# Fitting a nanobody to the helical face of YtrA

The surface this nanobody covers is almost entirely helical, with leucine, isoleucine and valine side chains set among acidic residues and lysines. It belongs to YtrA, an HTH-type transcriptional repressor from Oceanivirga.

Target sequence: MEFNNKSPIYIQIVDEIIDDIIKKKYVAGEKMISIRDLAVKYTINQNTAMKCLKELELLGIIENRRGIGYFLTEDSKKISSLKKEKVKTSIKNFIKDMSVAGFTKDEIIELIEKEYE

Starting nanobody: QVQLVESGGGVVQTGDSLMLSCTVSGHISDTSTMGWFRQTPRKQREFVAAILSGYEFPIYGNSVKGRFTVSRDNAKNMVYLRMNSLKPEDTAVYFCAVGLKFRYGLSDTDVYDYWGQGTQVTVSS

Computed backbone of the complex, before any changes:
């Protein structure tokens, strides 16, 4: 993974892990990657890796079981809510950008349909 | 410009409840994140709670989970923090904050674009 300089590295990693969870690369209740293995995978220090897991825990999508590790939540509603928030934000940003560029709703729909051809 | 004004602070006793309000002036989208932080002298601001865009995704710091509730009223342009079972450790200046776009890192003050002036909460033993 290549990081940009527009946001902190741990945020970019959190976003990628959430995308993997949404894509069902993890099973509900599965043991998540350890701090050490996360640090190796992304070539980051262990403090940054811990920030990633702490942010995911704050969001409620992983749970810390002391002395054992982190586990993906079994609460599928939390994962669905986060997915909806990401999608809603992307759609609103897209609509805002298109409105600034002068496109109408009907023009945007037509363009989207052409991209699916 | 967005301005935030907190209210509802005061002096209460251990075990009491208190509700803080934050009035938001100016336009913010429903994709904005609203957060609450608190600060005691000689410490950095501590994350208390946030409500992500979409109105129904509240997040809490570990020290307040189960005791505090964050909520948002978009029609009135307000955000609330209901604080139950207050402890002396909850004594702090409480700040309302807004991040204009969805971001991870909700416990980091750097993701928030606008801040209120703060309201004092004092919990007596």
């Amino acid at each position: 993974m290549e990081f940009n300089n527009k946001s902190p590295i741990y945020i970019q990693i959190v976003d990628e892990i959430i995308d993997d969870i949404i894509k069902k690369k993890y099973v509900a209740g599965e043991k998540m990657i350890s701090i050490r293995d996360l640090a190796v995978k992304y070539t980051i220090n262990q403090n940054t890796a811990m920030k990633c897991l702490k942010e995911l825990e704050l969001l409620g999508i992983i749970e810390n079981r002391r002395g054992i590790g982190y586990f993906l939540t079994e609460d599928s509603k939390k994962i669905s809510s986060l997915k909806k928030e990401k999608v809603k934000t992307s759609i609103k940003n897209f609509i805002k950008d298109m409105s600034v560029a002068g496109f109408t709703k009907d023009e945007i729909i037509e363009l989207i349909e052409k991209e699916y051809e | 410009q967005v301005q935030l004004v907190e209210s509802g602070g005061g002096v209460v006793q251990t075990g009491d409840s208190l509700m803080l309000s934050c009035t938001v002036s100016g336009h913010i989208s429903d994709t904005s994140t609203m957060g609450w932080f608190r600060q005691t002298p000689r410490k950095q601001r501590e994350f208390v709670a946030a409500i992500l865009s979409g109105y129904e995704f509240p997040i809490y710091g570990n020290s307040v989970k189960g005791r505090f509730t964050v909520s948002r009223d978009n029609a009135k342009n307000m955000v609330y923090l209901r604080m139950n079972s207050l402890k002396p450790e909850d004594t702090a200046v409480y700040f309302c904050a807004v991040g204009l776009k969805f971001r991870y890192g909700l416990s980091d003050t750097d993701v928030y674009d606008y801040w209120g002036q703060g309201t004092q909460v004092t919990v007596s033993s």

All structures and binding changes here are computed, reflecting a model's assessment of each interface rather than measurements.

Each mutant is built on the current lead, the best design so far. Substitutions always belong to the nanobody, whose binding loops are CDR1, CDR2 and CDR3. Numbering runs sequentially along each chain, without an antibody scheme.

## 1. Position 105

Q: In CDR3, Gly105 makes a backbone hydrogen bond to target Glu55. Does valine in place of Gly105 sacrifice binding strength?

A: No, predicted strength improves, and this becomes the current lead. Valine nestles against target Tyr10, Ile11, Val14 and Glu55, probably covering a largely hydrophobic patch that glycine cannot. The binder's Tyr104 shifts from that patch toward target Leu82, and its Ser107 gains a hydrogen bond to target Glu55.

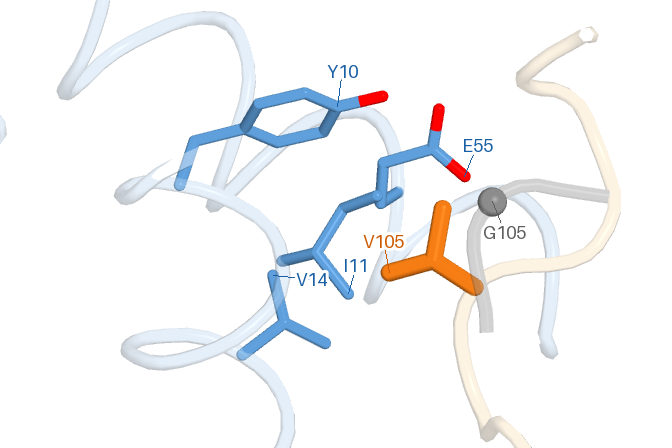
Valine (orange) in place of Gly105 (gray), with target Tyr10, Ile11, Val14 and Glu55 in blue. The close-ups each come from a single predicted structure, whose polar contacts are dashed; the discussion ignores those that don't recur across predictions.

## 2. Positions 55 and 107

Q: Tyr55 in CDR2 grazes target Glu85, while Ser107 in CDR3 hydrogen-bonds to target Glu55. Does binding survive intact with histidine in place of Tyr55 and asparagine in place of Ser107?

A: No, it is predicted to weaken, so the lead stands. Histidine brushes target Glu85 and Lys88, while asparagine keeps the hydrogen bond and reaches target Leu58. These contacts do not explain the loss.

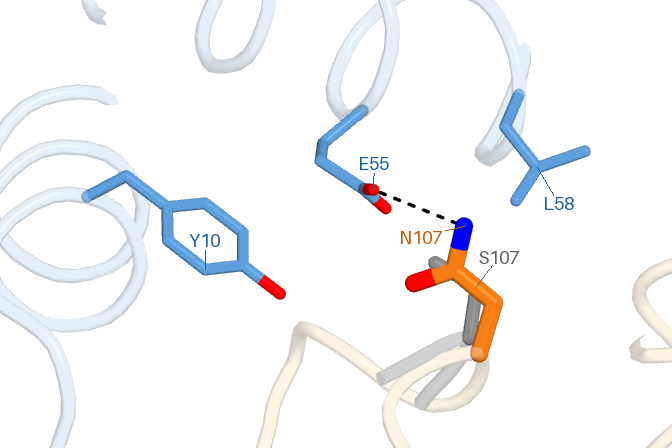
Asparagine in place of Ser107, with target Tyr10, Glu55 and Leu58.

## 3. Positions 103 and 105

Q: In CDR3, Arg103 forms a salt bridge with target Asp15, and Val105 covers the hydrophobic patch. Would ordering alanine in place of both Arg103 and Val105 give me a better binder?

A: No, a worse one is predicted, and neither is kept. The salt bridge disappears, and Ala105 falls short of target Val14. Thinner packing is a plausible cause, but either substitution could contribute.

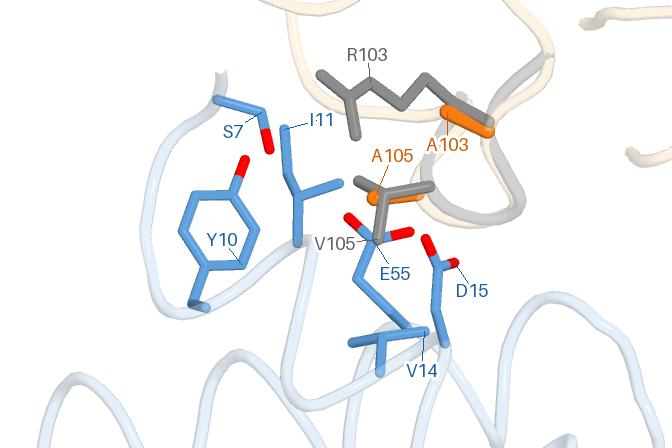
Alanine in place of Arg103 and Val105, with target Tyr10, Ile11, Val14, Asp15 and Glu55.

## 4. Positions 56 and 105

Q: Glu56 in CDR2 sits near the like-charged target Glu85, and Val105 rests on the hydrophobic patch. With tyrosine in place of Glu56 and lysine in place of Val105, does the nanobody bind more or less avidly?

A: Far less avidly, the prediction suggests, and the lead is unchanged. The model cannot place this mutant reliably, so there are no contacts to interpret. Burying lysine's charge among hydrophobic side chains may be the problem.

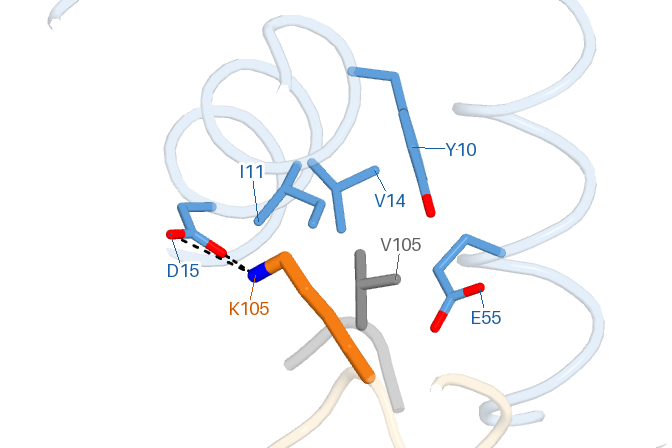
Lysine in place of Val105, with target Tyr10, Ile11, Val14, Asp15 and Glu55.

## 5. Positions 57 and 103

Q: Phe57 in CDR2 lies against target Ser81 and Leu82, and Arg103 pairs with target Asp15. Is tyrosine in place of Phe57, with threonine in place of Arg103, affinity-enhancing, affinity-reducing or affinity-neutral?

A: Affinity-enhancing, as modelled, and both carry forward. Tyrosine keeps the ring's contacts, reaches target Lys78 and Glu85, and hydrogen-bonds to the backbone of target Leu59. Threonine hydrogen-bonds to target Asp15, as does the backbone of binder Tyr104. The new hydroxyls may anchor both loops, though their contributions cannot be separated.

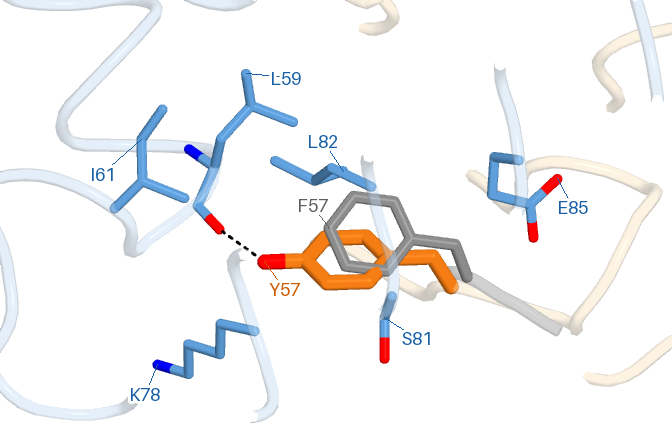
Tyrosine in place of Phe57, with target Leu59, Lys78, Ser81, Leu82 and Glu85.

## 6. Positions 32, 34 and 106

Q: Ser32 and Met34 in CDR1 and Leu106 in CDR3 have no consistent hold on the target. Does binding rise with tyrosine in place of Ser32, leucine in place of Met34 and valine in place of Leu106?

A: Yes, computed binding rises, and all three join the lead. Val106 only skims target Glu55, and the others still lack regular partners. The contacts leave the gain unexplained, although loop shape might matter.

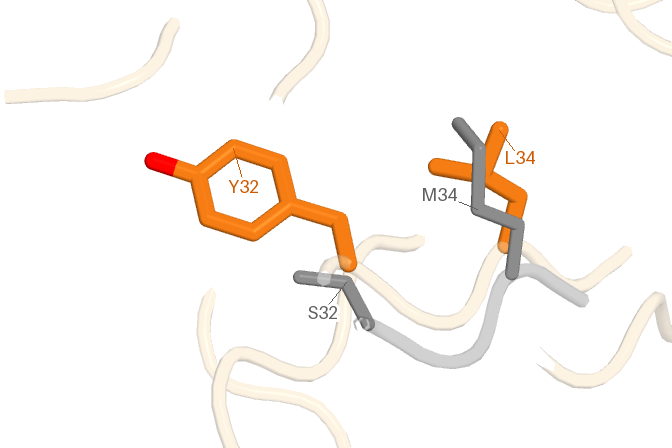
Tyrosine in place of Ser32 and leucine in place of Met34, with no target residue near enough to draw.

## 7. Positions 31, 55 and 56

Q: Thr31 in CDR1 grazes target Lys92. In CDR2, Tyr55 leans on target Lys84 and Lys88, and both it and Glu56 make backbone hydrogen bonds to target Glu85. Do isoleucine in place of Thr31, serine in place of Tyr55 and glycine in place of Glu56 sacrifice binding strength?

A: No, predicted strength improves, giving a new lead. Serine tucks against target Ser81 and Lys84 and bonds to target Glu85 through both side chain and backbone. Glycine loses its predecessor's bond but removes a negative charge near that glutamate, while Ile31 remains peripheral. Small, uncharged residues may let CDR2 sit more snugly.

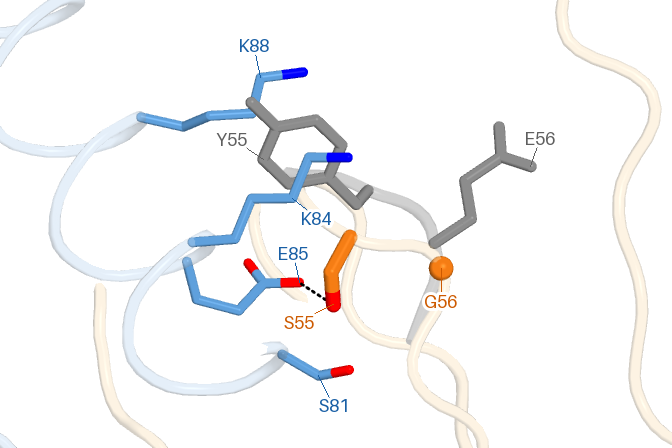
Serine in place of Tyr55 and glycine in place of Glu56, with target Ser81, Lys84, Glu85 and Lys88.

## 8. Positions 52 and 53

Q: In CDR2, Leu52 rests against target Glu85, and Ser53 brushes target Glu85 and Lys88. Does binding survive proline in place of Leu52 and threonine in place of Ser53 intact?

A: Yes, predicted binding is about the same, and the lead stays. Proline keeps leucine's contact, and threonine hydrogen-bonds to target Lys88. Binder Tyr104 gains contacts while binder Tyr57 loses some, so the effects may cancel.

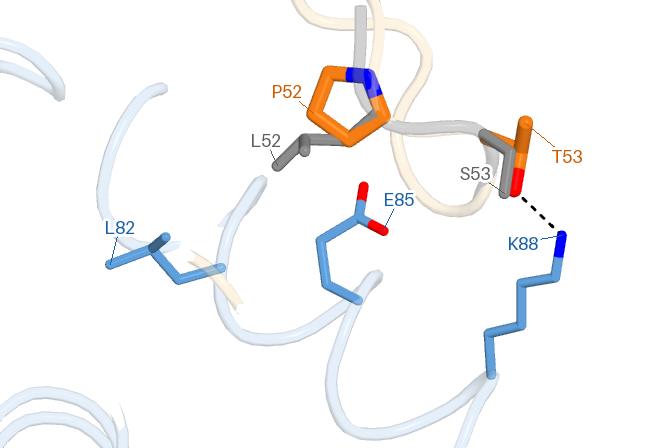
Proline in place of Leu52 and threonine in place of Ser53, with target Leu82, Glu85 and Lys88.

## 9. Positions 52 and 99

Q: Leu52 contacts target Glu85, while Gly99 in CDR3 has no regular target partner. Would ordering methionine in place of Leu52 and lysine in place of Gly99 give me a better binder?

A: Yes, a better one is predicted, and it takes the lead. Methionine spans target Leu82 and Glu85, and binder Tyr104 gains a hydrogen bond to target Asp19 and contact with target Ile22. Methionine's flexible reach may help, but Lys99, despite making no lasting contact, could act indirectly.

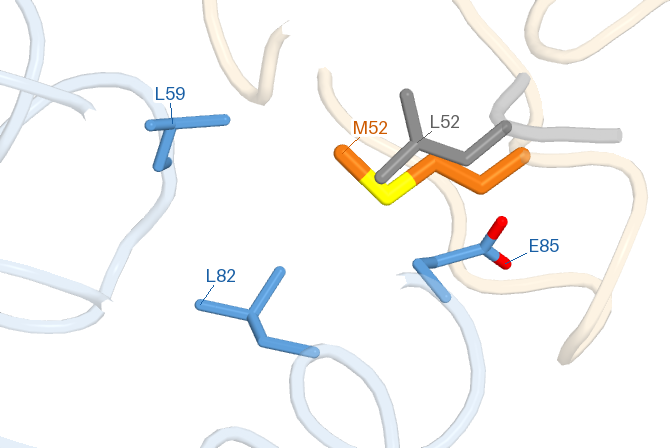
Methionine in place of Leu52, with target Leu59, Leu82 and Glu85.

## 10. Positions 57, 103 and 105

Q: Tyr57 bonds to target Leu59 and lies against target Lys78, Ser81 and Leu82. Thr103 bonds to target Asp15, and Val105 covers target Ile11 and Val14. With arginine in place of Tyr57, leucine in place of Thr103 and isoleucine in place of Val105, is binding more or less avid?

A: Much less avid, by prediction, so none is kept. Arginine retains the hydrogen bond but loses target Leu82 and brings positive charge near target Lys78. Leucine trades its predecessor's bond for contact with target Ile11, while isoleucine still covers the patch. Repulsion and lost hydrogen bonds, including some to target Glu55, are plausible causes.

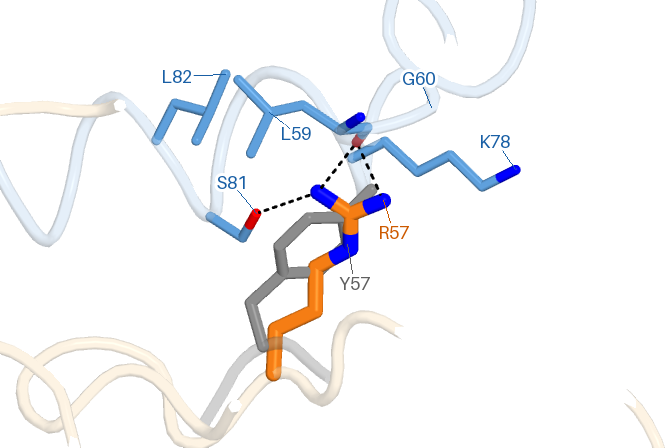
Arginine in place of Tyr57, with target Leu59, Lys78, Ser81 and Leu82.

## 11. Position 104

Q: Tyr104 in CDR3 lies among target Asp15, Ile18, Ile22 and Leu82 and hydrogen-bonds to target Asp19. Is isoleucine in place of Tyr104 affinity-enhancing, affinity-reducing or affinity-neutral?

A: Strongly affinity-reducing in the model, so tyrosine stays. Isoleucine keeps a backbone bond to target Asp15 and touches target Ile18, Leu59 and Leu82, but misses Asp19 and Ile22. This lone substitution suggests that hydrophobicity is not enough: the site seems to need tyrosine's long ring, its hydroxyl, or both.

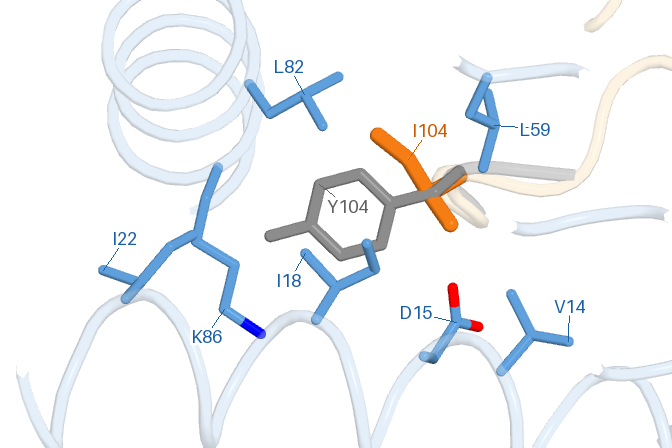
Isoleucine in place of Tyr104, with target Asp15, Ile18, Ile22, Leu59 and Leu82.

## 12. Position 30

Q: Asp30 in CDR1 forms a salt bridge with target Lys92. Does binding rise with glutamate in place of Asp30?

A: No, computed binding stays flat, and the lead keeps aspartate. Glutamate loses the salt bridge, which suggests that the pairing contributes little, as is common for charges exposed to water.

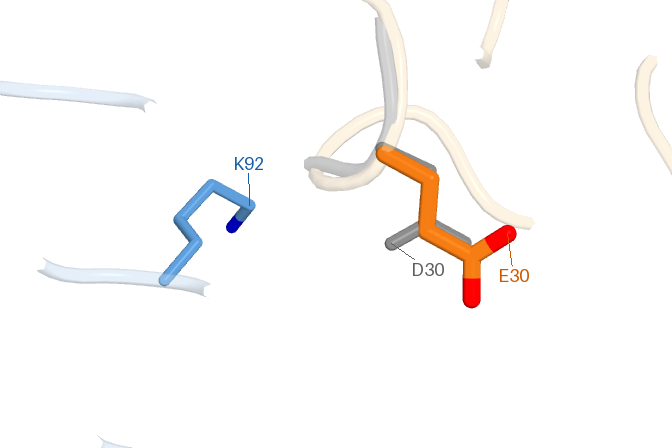
Glutamate in place of Asp30, with target Lys92.

## 13. Position 32

Q: In the current lead, Tyr32 of CDR1 now rests on target Thr89 and Lys92. Does threonine in place of Tyr32 sacrifice binding strength?

A: No, predicted strength is preserved, and the lead is unchanged. Threonine merely grazes target Glu85, so the ring's contacts appear dispensable here.

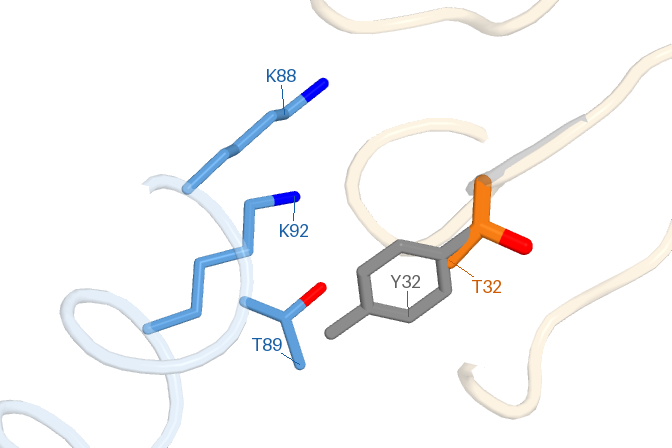
Threonine in place of Tyr32, with target Lys88, Thr89 and Lys92.

## 14. Positions 57, 103 and 104

Q: Tyr57, Thr103 and Tyr104 hydrogen-bond to target Leu59, Asp15 and Asp19, respectively. Does binding survive intact with leucine in place of Tyr57, lysine in place of Thr103 and isoleucine in place of Tyr104?

A: No, it is predicted to weaken sharply, and the lead stands. Those side-chain bonds all vanish, although leucine and isoleucine keep hydrophobic contacts. Lysine lies against target Ile11 without pairing with Asp15. Given mutant 11, Ile104 alone could account for the drop.

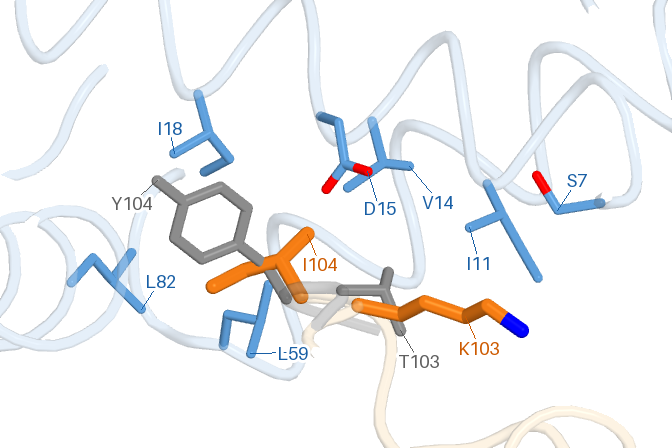
Isoleucine in place of Tyr104 and lysine in place of Thr103, with target Ile11, Val14, Asp15, Ile18 and Leu82.

## 15. Positions 55 and 107

Q: Ser55 hydrogen-bonds to target Ser81 and Glu85, and Ser107 to target Glu55. Would ordering arginine in place of Ser55 and threonine in place of Ser107 give me a better binder?

A: No, a far worse one is predicted, so both serines stay. Arginine loses serine's side-chain bonds and puts positive charge beside target Lys84. Threonine keeps its hydrogen bonds and adds contact with target Leu58, making arginine the likelier culprit.

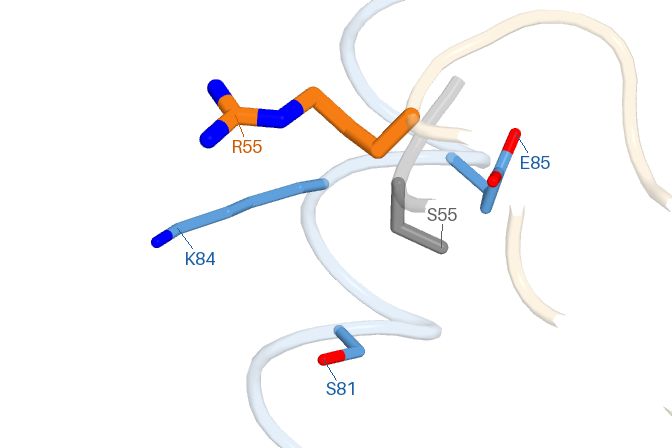
Arginine in place of Ser55, with target Ser81, Lys84 and Glu85.

## 16. Positions 29 and 54

Q: Ser29 in CDR1 and Gly54 in CDR2 make backbone hydrogen bonds to target Lys92 and Glu85, respectively. Does binding rise with proline in place of Ser29 and tyrosine in place of Gly54?

A: No, modelled binding stays level, and neither is adopted. Tyrosine keeps the backbone bond and spreads over target Glu85, Lys88 and Lys92. Proline loses its predecessor's bond and other nearby contacts slip, perhaps offsetting that packing.

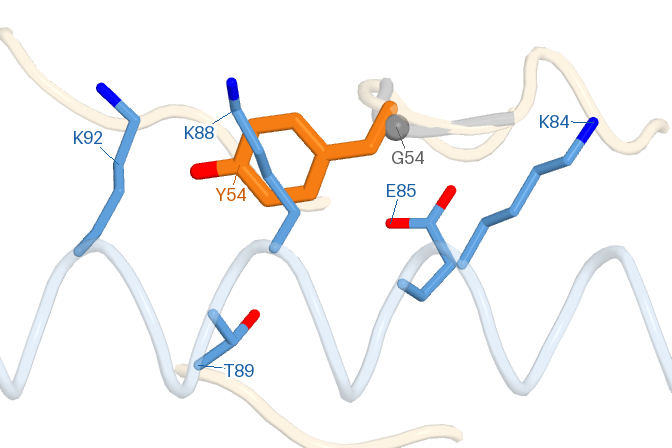
Tyrosine in place of Gly54, with target Glu85, Lys88 and Lys92.

## What YtrA wants from a binder

The best design is mutant 9, which has a confidently modelled interface and is predicted to bind far better than the starting nanobody.

Final sequence: QVQLVESGGGVVQTGDSLMLSCTVSGHISDIYTLGWFRQTPRKQREFVAAIMSGSGYPIYGNSVKGRFTVSRDNAKNMVYLRMNSLKPEDTAVYFCAVKLKFTYVVSDTDVYDYWGQGTQVTVSS

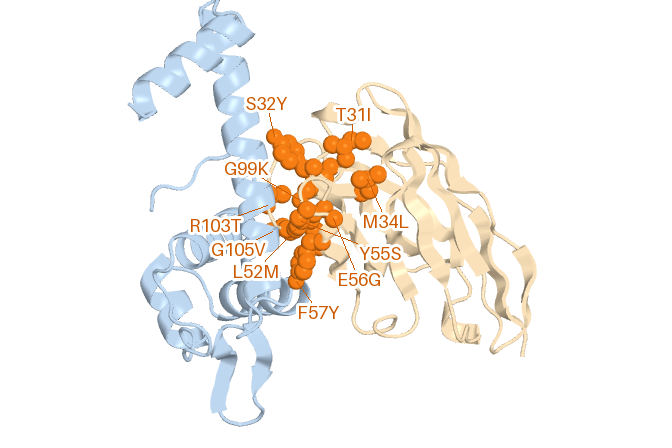
The final complex, with the target pale blue, the nanobody pale orange and side chains that differ from the start as orange spheres.

In CDR3, the predictions most clearly favor valine at 105, against target Ile11 and Val14, and tyrosine at 104, reaching target Asp19 and Ile22. Each is supported by a single substitution. Around them, the binder's small polar Thr103 and Ser107 hydrogen-bond to target Asp15 and Glu55.

In CDR2, where the evidence comes from combined substitutions, they favor tyrosine at 57 bridging target Leu59 and Leu82, methionine at 52, and small, uncharged residues at 55 and 56 near target Glu85. The CDR1 side chains at 30 and 32 look more forgiving.

The predictions argue against trading Tyr104 for a shorter aliphatic residue. Less directly, they also discourage alanine or lysine at 105, and arginine at 55 or 57, where it faces the target's own lysines.